# Tuning a nanobody against a DUF465 domain-containing protein

Our target is a bacterial DUF465 domain-containing protein: MLGETHDILHEFPDLEGTIRKLRQEDTEFAGLMEKHDSLDDEIRNLEELNQPIDDLKMEELKKTRALLKDQIYQYLRDNK

Our starting nanobody, numbered sequentially along its chain: EVQLVESGGGLVQPGGSLRLSCAASGFTSIILSIAWFRQAPGKEREFVAESSLTGRITYGASVVGRFTMSRDDSKNTVYLQMNSLRAEDTAVYYCAADLATVGGSRYAYWGQGTLVTVSS

Backbone model:
């Protein structure tokens, strides 16, 4: 289901195998990925539905997504 | 600090109904979703229902069609209306919240639980 997941695979295509393996074998990494992916899905749903949300709240969601992505990258670097 | 307090549990006969409440307070981050889970003795915790930030509601297969989740934003409270109750619905029901925070996994914040017993 790669077409449904996001920036991490596009930015680090060489890590696809590592990401898939860790997602299946490492519950902590799988949890972190699920956290990021669920937040990303909510951000996209807010944008697609054009539902009004305060700009500062949307900015907070996007910053949190970026920080979660950074945590995932750090995890991948530590486990490559 | 987030607090989640469930209420409304009790003893009910098969075929009966019960309404659970979960009051949320003390949050400093955006709540991405609030969910109901349940755990029967000796069994793993089971997903029951989830209400997302956009208002989308998802149900577990074992309860779809019988349970209805709703939300009252003015009271920071979510509800679980449980109809057509069966013995296998007997469990401690938990409210849990997923916040827009870094680190960890989803649903890091949990209430104390409220017991629902379905028995004749």
């Amino acid at each position: 289901m790669l077409g449904e997941t996001h920036d991490i695979l596009h930015e680090f295509p060489d890590l696809e195998g590592t990401i898939r393996k860790l997602r299946q074998e490492d519950t902590e990494f799988a949890g972190l990925m699920e956290k990021h992916d669920s937040l990303d899905d909510e951000i996209r749903n807010l944008e697609e539905l054009n539902q009004p949300i305060d700009d500062l709240k949307m900015e907070e969601l996007k910053k949190t997504r970026a920080l979660l992505k950074d945590q995932i990258y750090q995890y991948l670097r530590d486990n490559k | 600090e987030v607090q989640l307090v469930e209420s409304g549990g009790g003893l009910v006969q098969p075929g009966g109904s019960l309404r659970l409440s979960c009051a949320a307070s003390g949050f400093t981050s955006i709540i991405l979703s609030i969910a109901w889970f349940r755990q029967a003795p000796g069994k793993e915790r089971e997903f029951v229902a989830e209400s997302s930030l956009t208002g989308r509601i998802t149900y577990g297969a074992s309860v779809v069609g019988r349970f209805t989740m709703s939300r009252d934003d003015s009271k920071n409270t979510v509800y679980l209306q449980m109809n057509s109750l069966r013995a296998e619905d007997t469990a401690v029901y938990y409210c849990a919240a997923d916040l827009a925070t870094v680190g960890g996994s989803r649903y890091a914040y949990w209430g104390q639980g409220t017991l629902v017993t379905v028995s004749s």

Every structure and outcome here is computed, not measured in an experiment.

## 1. L32→W/G104→W

We begin with binder L32, in CDR1, which rests against target L39, and G104, in CDR3, which only grazes the target. Introduce L32→W/G104→W and what you get is no real shift in predicted binding.

The nanobody adopts a different pose, with W32 against target K35 and L39, and W104 at target E28. The new contacts apparently bring no net benefit, so the starting design remains our parent sequence.

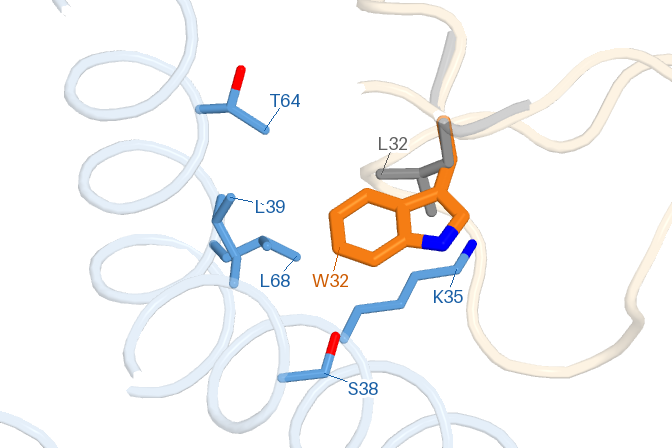
L32→W near target K35, S38 and L39, with the old binder laid onto the new pose (old side chain gray, new orange, target residues blue). Each close-up shows one of several predicted models, with close polar atoms joined by dashes; the discussion ignores those that don't recur across predictions.

## 2. I30→R/D98→Q/L99→V

Consider I30→R/D98→Q/L99→V. Binder I30 lies against target K57, E60 and L61, while D98 forms a salt bridge and L99 a backbone hydrogen bond with target K35. Relative to the parent sequence, predicted affinity is sharply lowered.

No reliable pose emerges. Putting a charge on a packing residue may hurt, but we can't separate the three mutations.

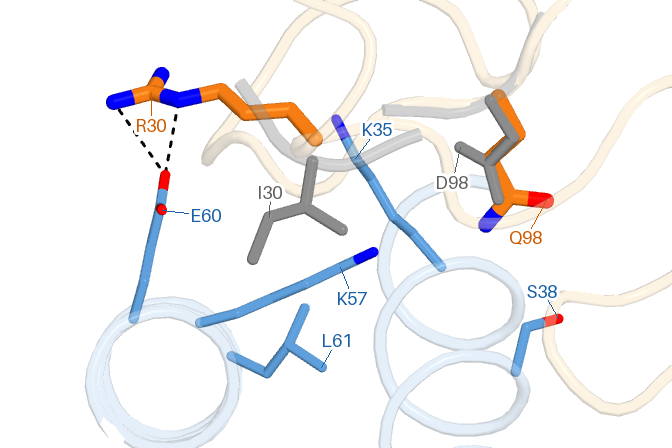
I30→R and D98→Q with target K35, K57, E60 and L61.

## 3. L99→M/R106→P

Binder L99 holds target K35 through its backbone, and R106 lies along target E34, K35 and S38, hydrogen-bonding to the last. Given L99→M/R106→P, the candidate is expected to fall short of the parent sequence.

Its placement is uncertain. Proline could both remove arginine's contacts and distort CDR3.

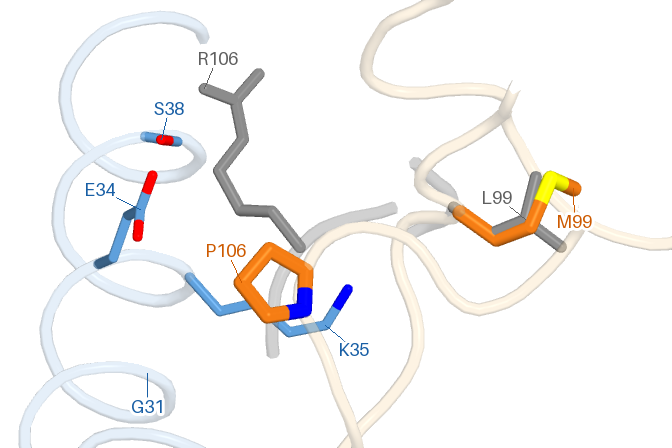
R106→P and L99→M with target E34, K35 and S38.

## 4. S29→P/L53→Q

Binder S29 brushes target E60, and the backbone of L53, in CDR2, bonds to target E42. For S29→P/L53→Q, we'd expect much weaker binding than the parent's.

Without a trustworthy pose, we can only guess that proline strains CDR1 or that position 53 prefers a nonpolar side chain.

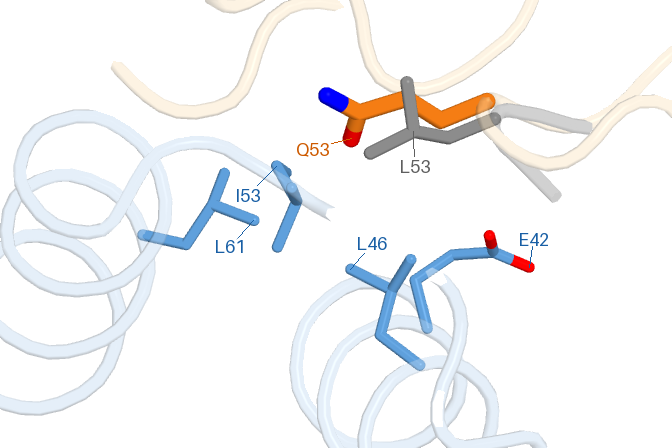
L53→Q laid onto the earlier pose, near target E42, L46 and I53.

## 5. G103→S/G104→H/A108→D

In CDR3, the G103 backbone bonds to target Q71, G104 makes only glancing contact, and A108 has no steady partner. The G103→S/G104→H/A108→D form is predicted to perform better, and becomes the parent sequence.

H104 hydrogen-bonds to the backbone of target E28 and nestles against target L32 and Y75. D108 pairs with target K35, while S103 hardly engages. The ring and the new salt bridge plausibly help, though neither is tested alone.

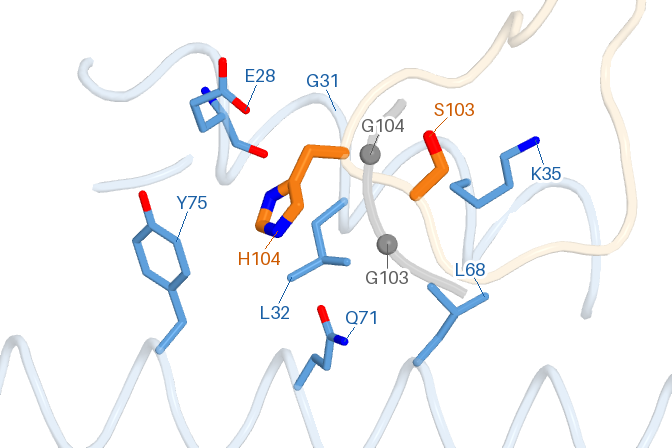
G104→H and G103→S with target E28, L32, Q71 and Y75.

## 6. S103→M/H104→V

Binder S103 skims the surface, and H104 engages target E28, L32 and Y75. Introduce S103→M/H104→V and you get a steep decline in predicted binding.

M103 finds no lasting contact, and V104 merely grazes target K35. Valine has neither a ring nor a polar side chain, which may explain part of the loss.

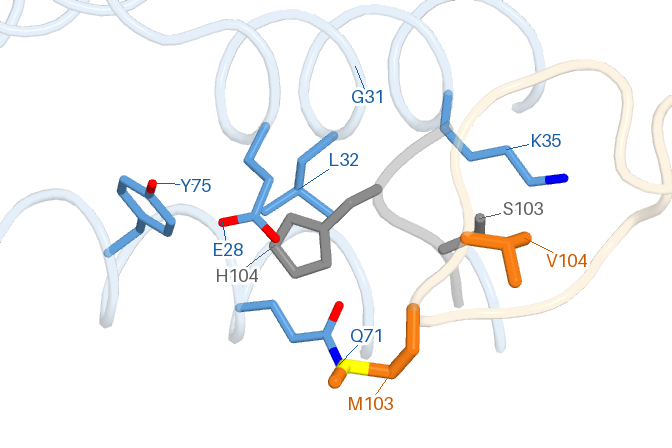
H104→V and S103→M with target E28, L32, K35 and Y75.

## 7. L53→N/R56→K

Now consider L53→N/R56→K. In this parent, binder L53 lightly touches target E42 and L46, and R56 forms salt bridges with target D41 and E42. Modelled affinity is greatly lowered.

The pose is unresolved. Lysine keeps the charge, so we might suspect the loss of arginine's geometry or leucine's nonpolar surface.

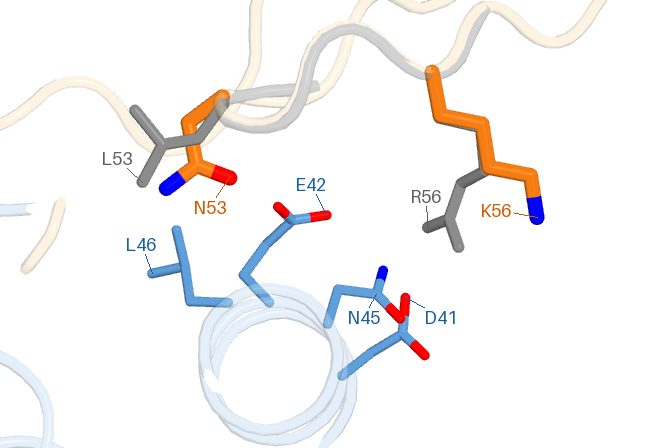
L53→N/R56→K laid onto the earlier pose, near target D41, E42 and L46.

## 8. D98→N/L99→V

Binder D98 pairs with target K35 and hydrogen-bonds to target S38, while the L99 backbone also holds that lysine. Given D98→N/L99→V, the candidate is expected to surpass the parent sequence, and we carry both mutations forward.

N98 hydrogen-bonds to both target residues, and V99 keeps the backbone bond. Perhaps a second acid is unnecessary with binder D108 already on the lysine, but the contacts don't clearly explain the gain.

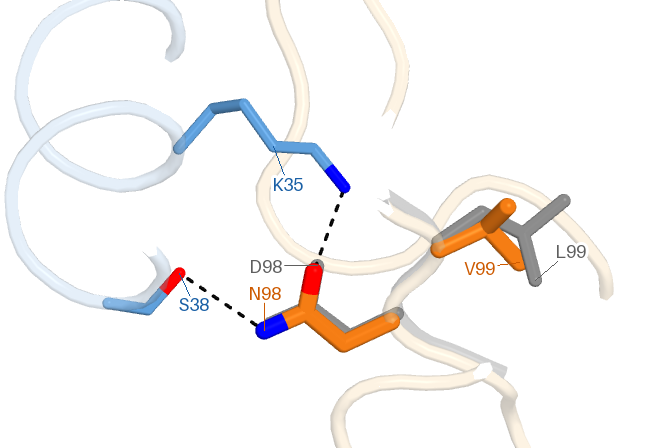
D98→N/L99→V with target K35 and S38.

## 9. I30→L/N98→R

Binder I30 sits against target K57 and L61, and N98 bonds to target K35 and S38. For I30→L/N98→R, we'd expect far weaker binding than the parent's.

L30 keeps only target L61. R98 still reaches target S38, but brings a positive charge up against target K35, probably an unfavorable pairing.

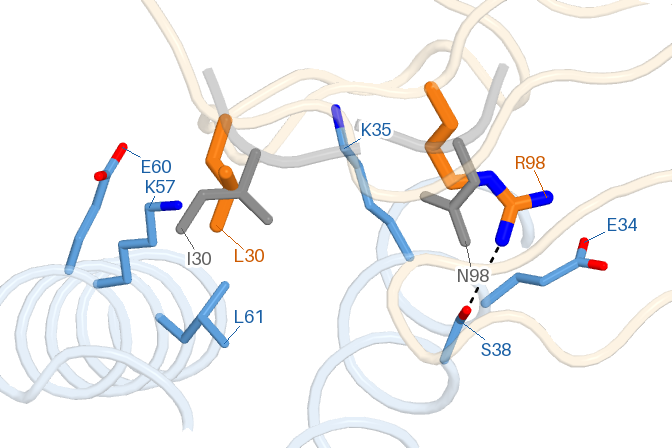
N98→R and I30→L with target K35, S38, K57 and L61.

## 10. N98→D/H104→G

Here two starting residues return, replacing N98, which holds target K35 and S38, and H104, which meets target E28, L32 and Y75. The N98→D/H104→G form performs far worse than the parent sequence in the predictions.

G104 has no stable contact, and D98 regains its salt bridge to target K35 as binder D108 loses its own. Vacating the histidine's site is a likely cost.

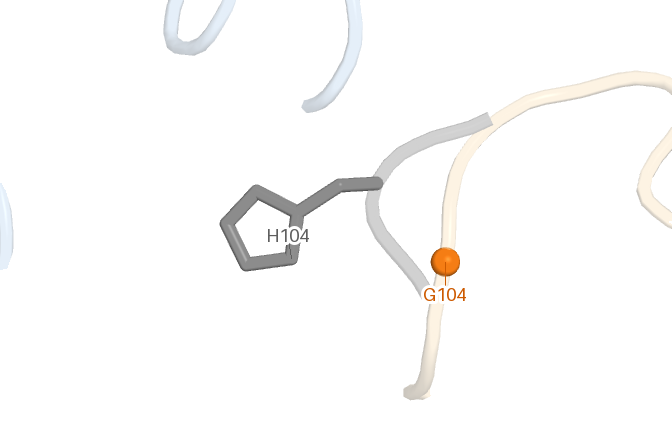
H104→G, with the old binder laid onto the new pose and no target residue close enough to draw.

## 11. N98→D/H104→S/D108→A

Binder N98 and D108 share target K35, while H104 occupies the site by target Y75. Introduce N98→D/H104→S/D108→A and what you get is a decline in computed binding.

D98 pairs with the lysine, and A108 lets go. S104 touches target E28 and L32, but seems too small to stand in for histidine.

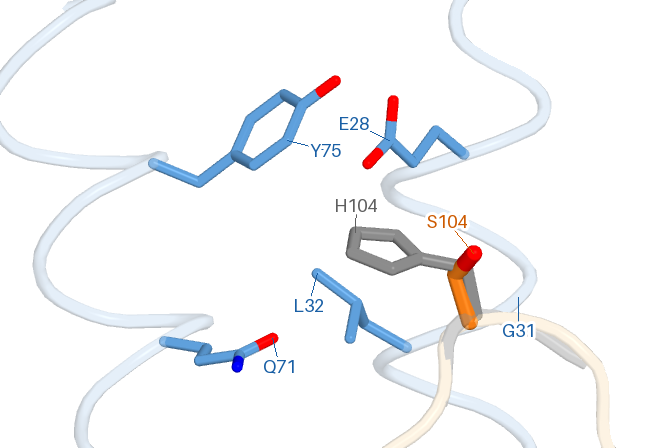
H104→S with target E28, L32 and Y75.

## 12. L32→F/H104→V

Consider L32→F/H104→V. The binder's L32 contacts target L39 and E42, and H104 contacts target E28, L32 and Y75. Predicted affinity is lowered.

F32 adds target S38, but V104 gives up the hydrogen bond and target Y75. The extra packing apparently doesn't compensate.

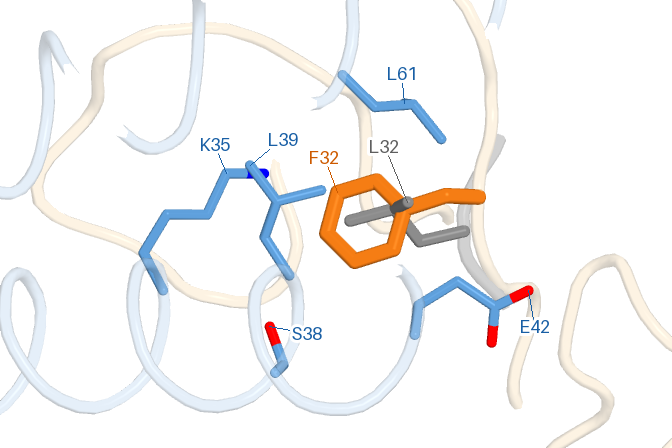
L32→F with target S38, L39 and E42.

## 13. A100→L/V102→L

Binder A100 just reaches target L61 and T64, and V102 rests on target L67, L68 and Q71. Given A100→L/V102→L, the candidate is expected to roughly equal the parent sequence, which we keep.

L100 spreads over target L39, E60, L61 and T64. However, L102 loses target Q71 and binder I30 loses target L61, so gains and losses may cancel.

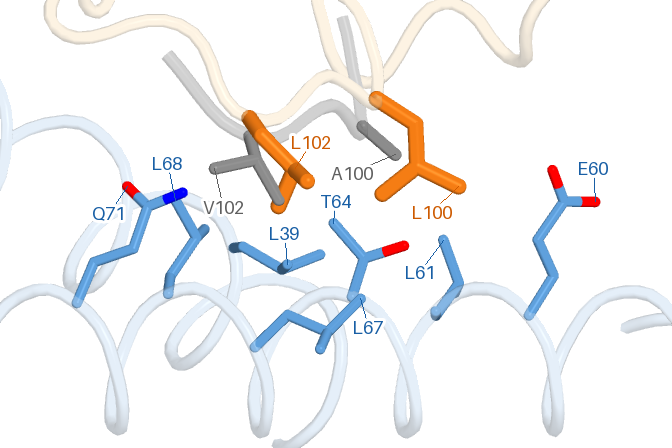
V102→L and A100→L with target L39, L61, T64, L67 and L68.

## 14. L53→D/D108→E

The backbone of binder L53 bonds to target E42, and D108 pairs with target K35. For L53→D/D108→E, we'd expect weaker binding than the parent's.

E108 preserves the salt bridge. D53 gains one with target K57 but sits close to target E42, where repulsion probably outweighs it.

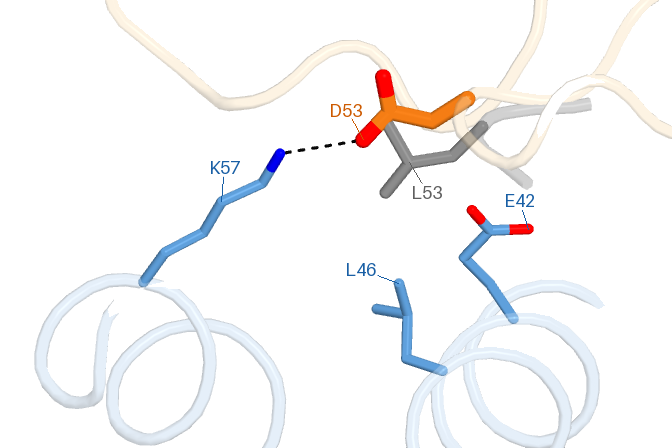
L53→D with target E42, L46 and K57.

## 15. L53→D/A100→G/S103→E

Again binder L53 starts at target E42, while A100 and S103 make only faint contacts. The L53→D/A100→G/S103→E form is predicted to perform far worse than the parent sequence.

We get no dependable pose. The same repulsion may be at work, possibly compounded by a looser CDR3.

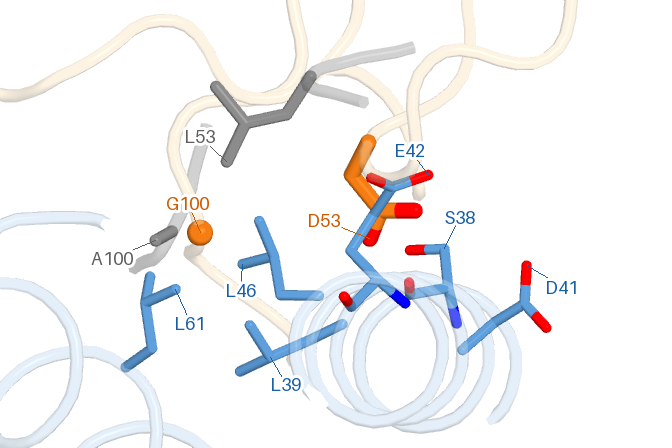
L53→D and A100→G laid onto the earlier pose, near target L39, E42, L46 and L61.

## 16. V99→A/T101→D

Binder V99 bonds through its backbone to target K35, and T101 brushes target K35, T64 and L68. Introduce V99→A/T101→D and predicted binding declines.

A99 keeps its bond and D101 adds a salt bridge to target K35, but binder R106 loses its backbone bond there. The lysine may already have enough partners, or alanine may support the loop less well.

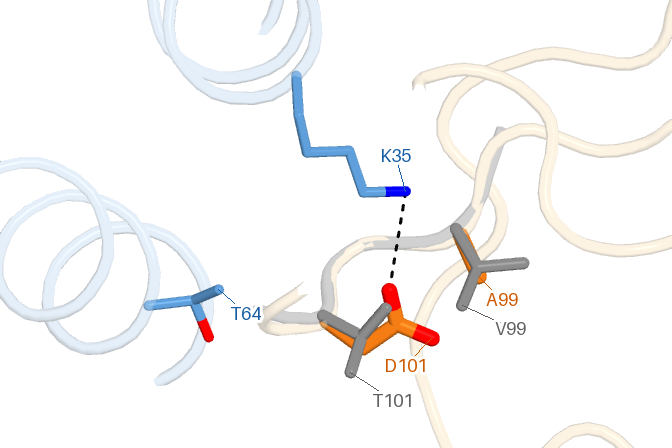
T101→D and V99→A with target K35 and T64.

## 17. T54→S/S105→Q

Consider T54→S/S105→Q. Binder T54 leans on target N45, L46 and L49, and S105 grazes target G31 and K35. Relative to the parent sequence, predicted affinity is raised, and both mutations stay.

S54 bonds to target E42 through both backbone and side chain. Binder S52 joins it there, and L53 settles against target L46. Q105 remains peripheral, so a closer CDR2 fit is the likelier explanation, though the mutations aren't tested separately.

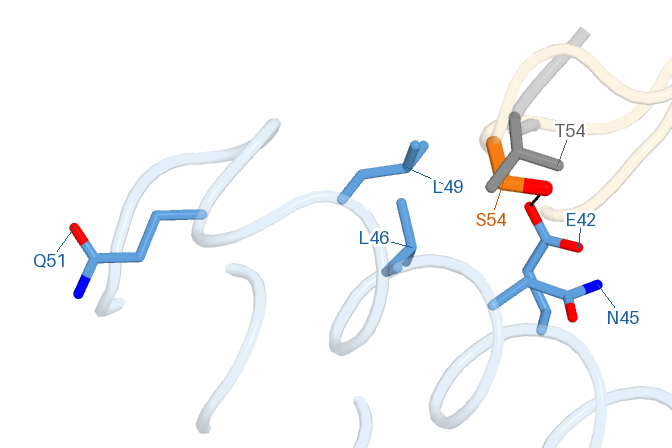
T54→S with target E42, N45, L46 and L49.

## What this target wants

Candidate 17 is our best design, predicted to bind far better than the start. It carries T54→S/D98→N/L99→V/G103→S/G104→H/S105→Q/A108→D.

Its sequence is: EVQLVESGGGLVQPGGSLRLSCAASGFTSIILSIAWFRQAPGKEREFVAESSLSGRITYGASVVGRFTMSRDDSKNTVYLQMNSLRAEDTAVYYCAANVATVSHQRYDYWGQGTLVTVSS

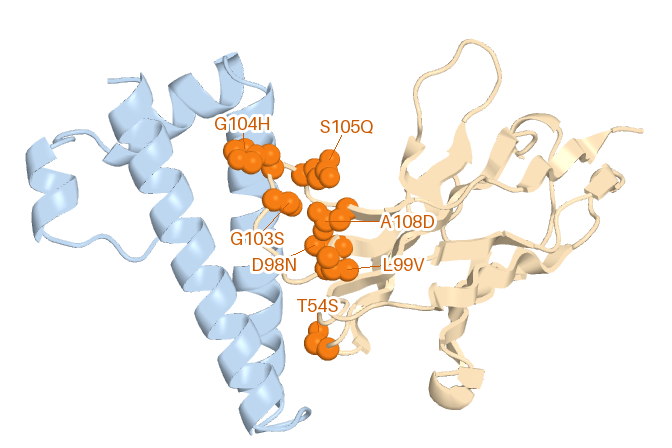
The final complex, with the target pale blue, the binder pale orange and side chains that differ from the start as orange spheres.

So what do the predictions favor? Mutations always come in groups here, so each preference is an inference. In CDR3, they favor polar partners around target K35: a neutral amide at binder 98, an acid at 108, and backbone bonds from 99 and 106. Binder R106 also pairs with target E34. Histidine at 104 supplies a hydrogen bond to target E28 and a ring for target L32 and Y75, and every candidate that removes it fares worse.

In CDR2, they favor small hydroxyl side chains at 52 and 54 for target E42, with leucine at 53 against target L46. Moderately sized nonpolar residues at binder 30, 32 and 102 cover target L61, L39 and L67/L68, respectively, and extra bulk at 32 or 102 shows no benefit.

The predictions argue against polar or acidic residues at binder 53, arginine at 30 or 98, and proline at 29 or 106. And an added salt bridge, as at 53 or 101, is no guarantee of better predicted binding.